# Mutating a minibinder against a Halolamina ArsR-family regulator

Our target is an ArsR-family DNA-binding transcriptional regulator from Halolamina.

Target sequence: MSSRDVESDESYPVDRLLDALSDETSRRILSTLTEPTAAAELADDCDIPSSTVYRKLDVLTRAELIEERVILKPGYGRCSVYERNIERVAIAVEDGGFSVAVDRPSDECDGGQVAMDD

Starting binder: GIEIKSIEFYFPDPDIYGRVRLPGGIILEFREGAYKSEEEKKEKLKLLNLAIKSFKEQVKEIRKKNQ

Computed backbone of the complex, before any changes:
Amino acid sequence: MSSRDVESDESYPVDRLLDALSDETSRRILSTLTEPTAAAELADDCDIPSSTVYRKLDVLTRAELIEERVILKPGYGRCSVYERNIERVAIAVEDGGFSVAVDRPSDECDGGQVAMDD
Amino acid sequence: GIEIKSIEFYFPDPDIYGRVRLPGGIILEFREGAYKSEEEKKEKLKLLNLAIKSFKEQVKEIRKKNQ
Repeated sequence: MSSRDVESDESYPVDRLLDALSDETSRRILSTLTEPTAAAELADDCDIPSSTVYRKLDVLTRAELIEERVILKPGYGRCSVYERNIERVAIAVEDGGFSVAVDRPSDECDGGQVAMDD
Repeated sequence: GIEIKSIEFYFPDPDIYGRVRLPGGIILEFREGAYKSEEEKKEKLKLLNLAIKSFKEQVKEIRKKNQ
């Protein structure tokens, strides 16, 4: 229960969320993101052009379905990776409006070990 | 179109589930990777996309009324 947030329809990008989830390519990228992944890897994994991947990643980020992280990659410098930022989202119609419920991945401490790799 | 009460998406690793609630307690469920044939997948995802489009229009109408 404590991991669930309920927000007003004005504080969450519901339009962007629905747009992203109605797009097959965006859903495929989301399904592929089982771990932090760079855009080039996503383009290869999904067999789609890089320009399309960057456009979809922008859409997914604006919809708050994924999060960009910058990592330092030896020999390459700074690189962006993307990962899913949500476990569940629900949009419900109620009394003259709608509400959004968002469940995030649990950040439960399980021993405190931190991997500094990508 | 049909009135949609809610749309939910679950993101269990590595899948995506969709659930659409309709009047009368009717629930439509969708999965990204749990289909036996490409024909079934195409039909289910088409229905999901239609539900999402209909819900987008509902949200637009609700916002119009609140202005």

Every structure and binding effect we discuss comes from computation rather than experiment.

## I4L, D13S and F55W

We begin with I4L and D13S in the binder's loops and F55W in its helix. This mutant ranks far lower than the starting design. Binder D13 touches target T34 and forms a salt bridge with R84, and serine does neither. The larger W55 adds target A92 to its neighbours, but binder K56 loses target L18. Position 4 only grazes the target either way. Lost charge pairing or crowding could be responsible, and we set all three mutations aside.

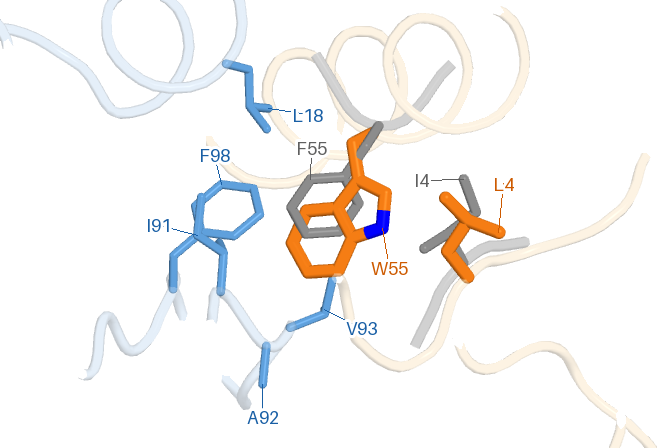
F55W and I4L with target L18, I91, A92, V93 and F98, showing old side chains in gray, new ones in orange and target residues in blue. The close-ups each come from a single predicted structure, whose polar contacts are dashed; the description keeps to bonds found in a majority of the models.

## P14N

Next comes a lone loop mutation, P14N, and predicted binding is improved. Asparagine brushes target S31 and T34, as proline does, and now T32 too, while binder D13 slips off T34. These shifts explain little, though removing proline may let the loop settle more comfortably. This becomes the best design so far.

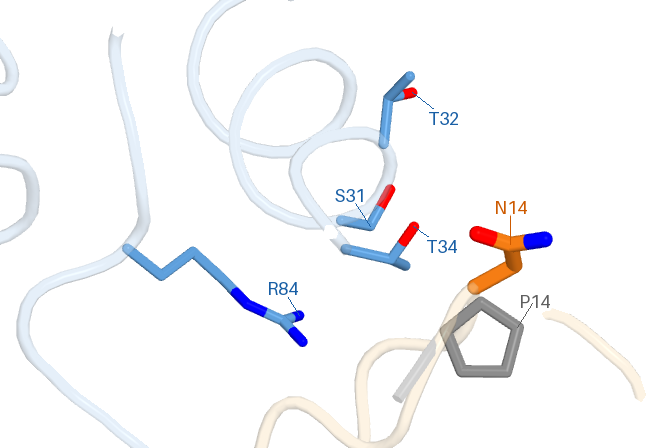
P14N beside target S31, T32, T34 and R84.

## I52Y

In the helix, I52Y is predicted to weaken binding. Isoleucine rests against target L18 and S22, whereas tyrosine leaves L18 and reaches L21 and R27. Binder F9 and F11 lose their hydrophobic partners V89 and L21, respectively, while gaining arginine contacts. The ring probably disturbs the surrounding packing, so we keep isoleucine.

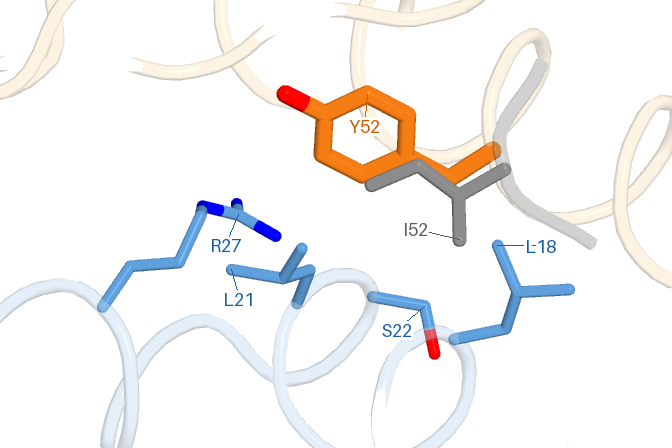
I52Y among target L18, L21, S22 and R27.

## L45S and I52G

With the helix mutations L45S and I52G, predicted binding is essentially unchanged. Glycine gives up most of the contact with target L18 and S22. Meanwhile S45 meets target E24 and hydrogen-bonds to R27 through its backbone, where leucine hardly reaches either. Binder L48 and N49 also gain contacts. Gains may be offsetting losses, and we adopt neither mutation.

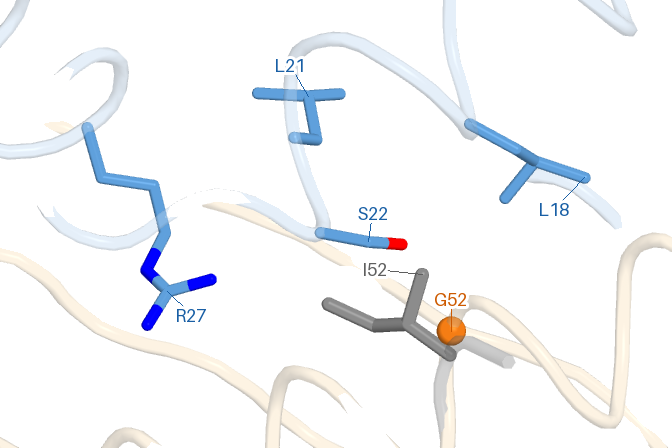
I52G with target L18, L21, S22 and R27.

## N49T

Also in the helix, N49T ranks about level with the best design so far. Here asparagine only skims target S22 and R27, and threonine skims S22 alone. One small polar residue seems to serve as well as the other, and N49 stays.

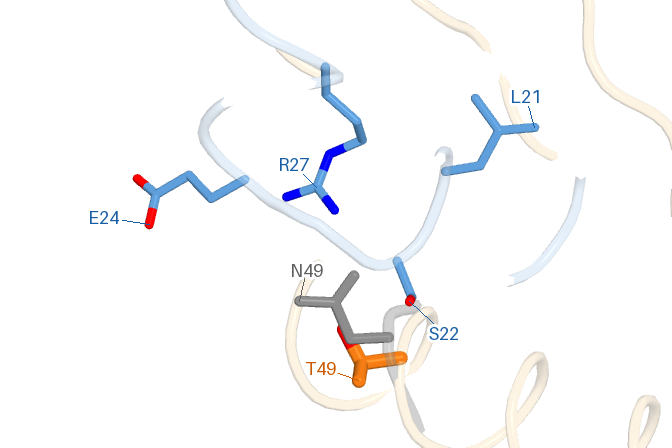
N49T near target L21, S22, E24 and R27.

## F11Q, L45E and I62R

Now we combine F11Q, in the loop after the first strand, with L45E and I62R in the helix. The modelled interface deteriorates sharply. Binder F11 nestles among target L21, L30, I86 and E87. Glutamine offers a hydrogen bond to the L30 backbone but abandons L21 and I86. E45 pairs with target R27, yet sits near the like-charged E24, and R62 adds hydrogen bonds to the target's backbone. The new polar contacts probably cannot repay the lost hydrophobic burial, and we move on without them.

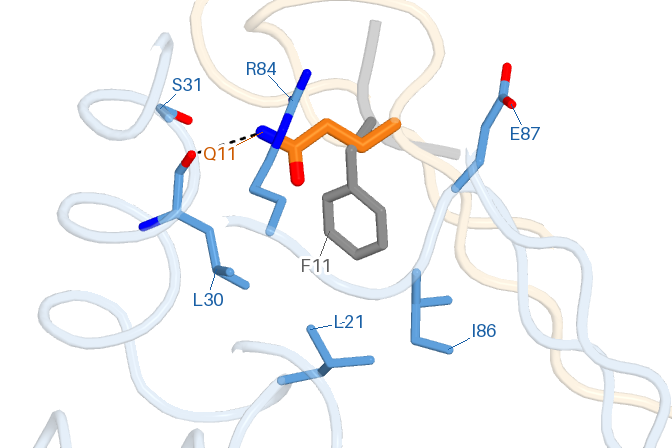
F11Q with target L21, L30, S31, R84, I86 and E87.

## I4L and F11L

Pairing the loop mutations I4L and F11L is predicted to diminish binding greatly. Leucine at 11 preserves the backbone hydrogen bonds and still touches target L30, but loses L21 and I86. Being hydrophobic may not suffice without the ring's reach. Position 4 remains peripheral, although we cannot rule out a cost from I4L. Both are dropped.

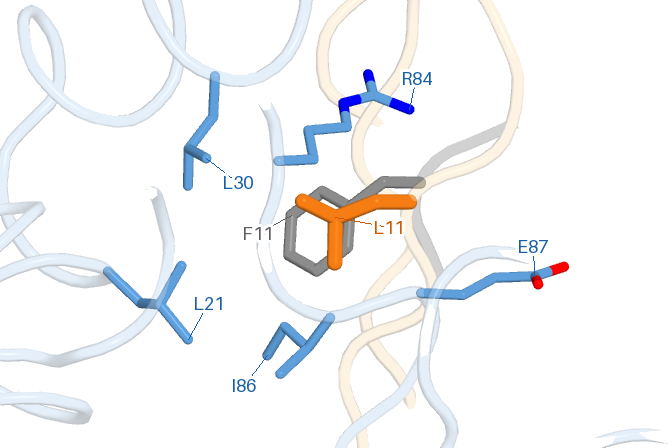
F11L with target L21, L30, R84, I86 and E87.

## F11A and D13Y

The mutant carrying F11A and D13Y, within one loop, ranks far lower. Alanine retains the backbone pairing with target E87 but reaches none of L21, L30 or I86. Y13 loses the backbone hydrogen bond to target R84, and binder I16 parts from R27. An emptied hydrophobic site is again a plausible cause, so the loop stays as it is.

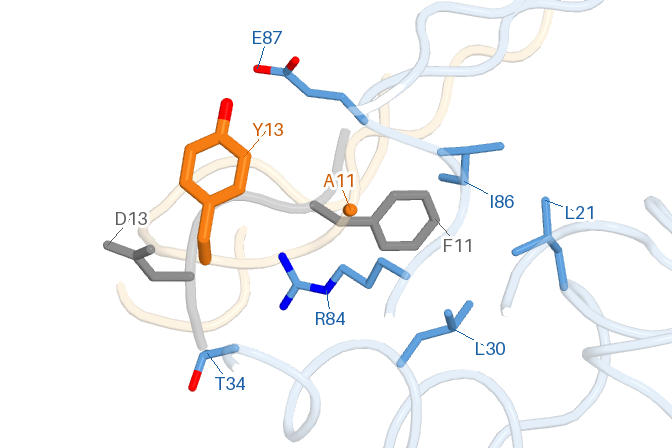
F11A and D13Y with target L21, L30, T34, R84, I86 and E87.

## G33N, L45N and K46R

Take G33N in a loop, with L45N and K46R in the helix. Together they are predicted to strengthen binding. N45 hydrogen-bonds to target E24 and R27, which leucine scarcely touches. An amide can both donate and accept, which suits these oppositely charged neighbours. N33 lightly meets target S31, and position 46 has no lasting contact. Binder F30 and E32 also settle against target R27, and F11 against V89. We cannot divide the credit, and all three enter the best design so far.

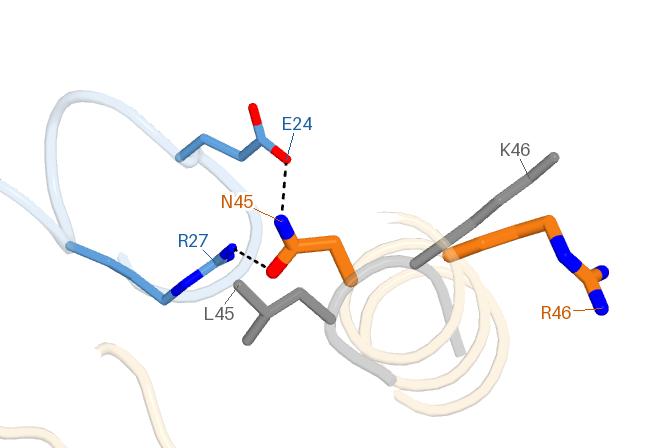
L45N and K46R with target E24 and R27.

## D15P, F30M and N49L

With D15P in a loop, F30M in the third strand and N49L in the helix, predicted binding is greatly reduced. Binder D15 hydrogen-bonds through its backbone to target R84, and proline loses that link. Methionine gives up the F30 ring's contact with target R27. Although L49 leans on target S22, binder F11 loses R88 and V89. Several supports disappear together, and we discard the set.

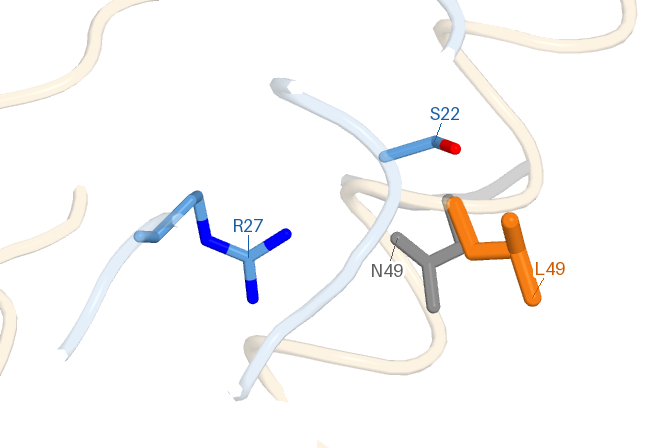
N49L beside target S22 and R27.

## I4E, I52M and K56R

For the loop mutation I4E plus the helix mutations I52M and K56R, the modelled interface deteriorates badly. Yet M52 still meets target L18, L21 and S22, R56 preserves the salt bridge to D19, and position 4 still grazes V93. Binder F9 and F11 do both lose target V89, but the contacts hardly account for so large a drop. None of these mutations is retained.

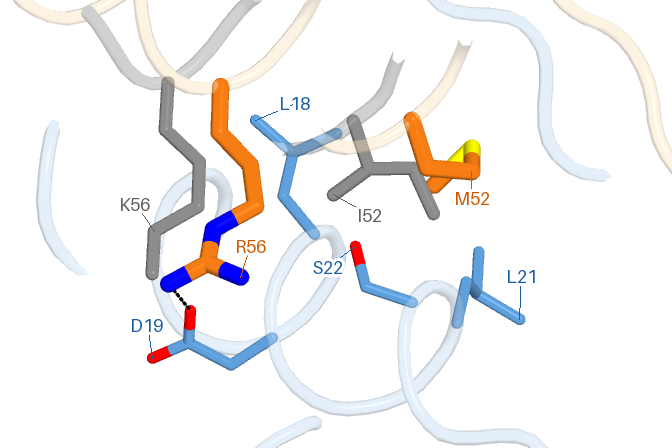
I52M and K56R with target L18, D19, L21 and S22.

## I7E, E8Q and Y10E

Turning to the first strand, we try I7E, E8Q and Y10E. This mutant ranks far lower, and its position on the target cannot be predicted reliably. In the best design so far, binder I7 pairs backbone to backbone with target I91, E8 forms a salt bridge with R88, and Y10 lies against that arginine. Rewriting these side chains may destabilise the strand pairing, though we cannot see how. We keep the original strand.

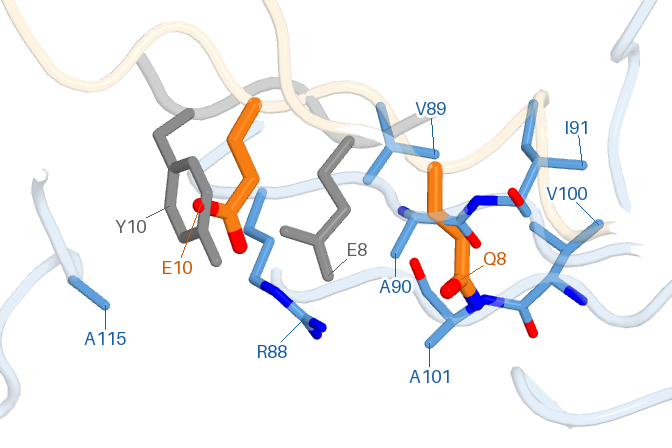
E8Q and Y10E, laid onto the earlier design's pose, with target residues including R88, V89, A90 and I91.

## F11V, D13L and Q58E

The loop mutations F11V and D13L, joined by Q58E in the helix, are predicted to weaken binding substantially. Valine maintains the backbone hydrogen bonds but loses target L21, L30, L65, I86 and V89. L13 stays marginal, while E58 makes firmer contact with target V93. The missing ring is our likeliest explanation, and we take none of these forward.

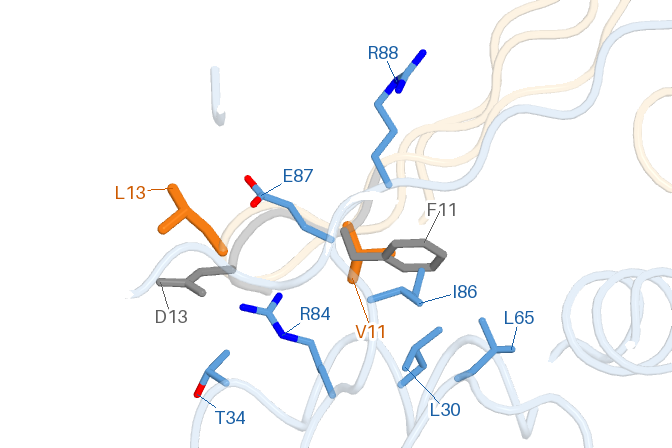
F11V and D13L with target L30, T34, L65, R84, I86, E87 and R88.

## V59I and K60R

Two conservative helix mutations, V59I and K60R, are predicted to boost binding. Position 59 sits against target F98 before and after, and isoleucine's extra carbon may fit more snugly. Neither residue at 60 holds a steady contact, and binder R63 actually loses a salt bridge to target D9. The contacts leave the reason open, but this is now the best design so far.

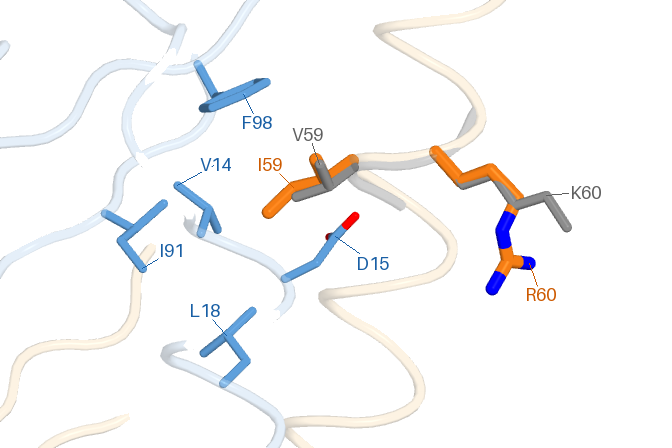
V59I and K60R with target V14, D15, L18, I91 and F98.

## G1P

At the binder's N-terminus, G1P leaves predicted binding about the same. Neither glycine nor proline engages the target in any lasting way, which fits that result. Glycine remains.

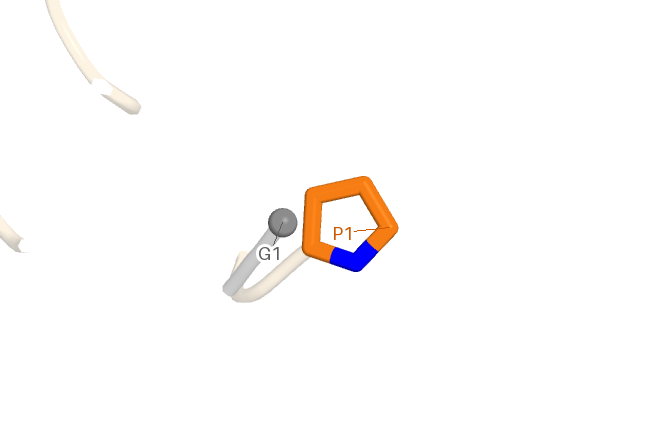
G1P, with no target residue close enough to be drawn.

## P12Y, I52V and R63H

A mutant with P12Y in a loop and I52V and R63H in the helix ranks lower. Binder R63 forms a salt bridge with target D15 and lies against F98, and the shorter, mostly neutral histidine loses both. Y12 forfeits a backbone hydrogen bond to target R84, while V52 retains L18 and S22. The losses at 12 and 63 may both matter, so we decline the set.

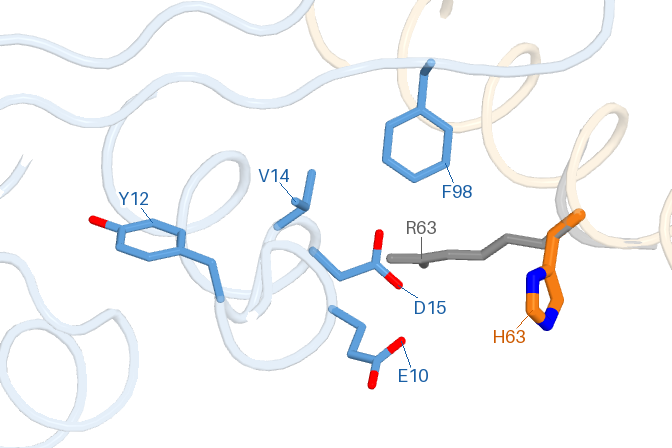
R63H with target E10, Y12, V14, D15 and F98.

## What this target wants

The best design overall carries P14N, G33N, L45N, K46R, V59I and K60R. It ranks far higher than the start, with a confidently predicted interface.

Final binder: GIEIKSIEFYFPDNDIYGRVRLPGGIILEFRENAYKSEEEKKEKNRLLNLAIKSFKEQIREIRKKNQ

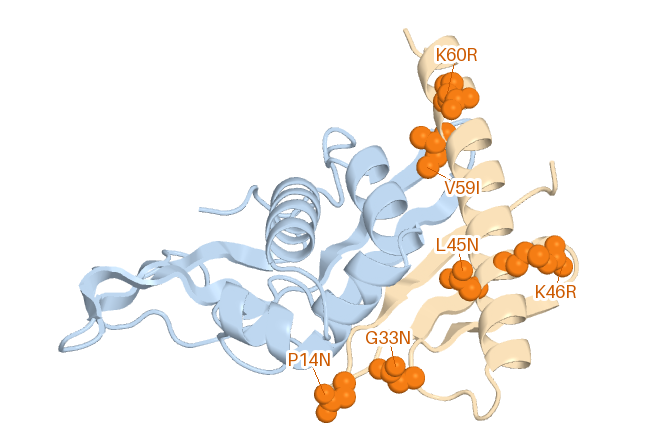
The whole final complex, with the target in pale blue, the binder in pale orange and the side chains that differ from the start as orange spheres.

The predictions favor a binder strand, residues 5 to 11, that pairs with the target's strand from E87 to V93, with binder E8 and Y10 flanking target R88. They favor phenylalanine at 11, reaching target L21, L30, I86 and V89. Every mutant replacing that ring ranks far lower, though each carries other mutations too.

Along the helix, the preferred design places hydrophobic side chains at 52, 55, 59 and 62 against target L18, I91, V93 and F98. Positive K56 and R63 meet target D19 and D15. Around target R27, it offers a neutral amide at 45, an aromatic ring at 30 and an acid at 32. In the loop, asparagine is favored over proline at 14.

The predictions argue against tyrosine at 52, smaller or polar residues at 11, and rewriting the pairing strand. They also suggest caution at position 4, where all tested changes belong to much lower-ranking mutants despite little contact with the target.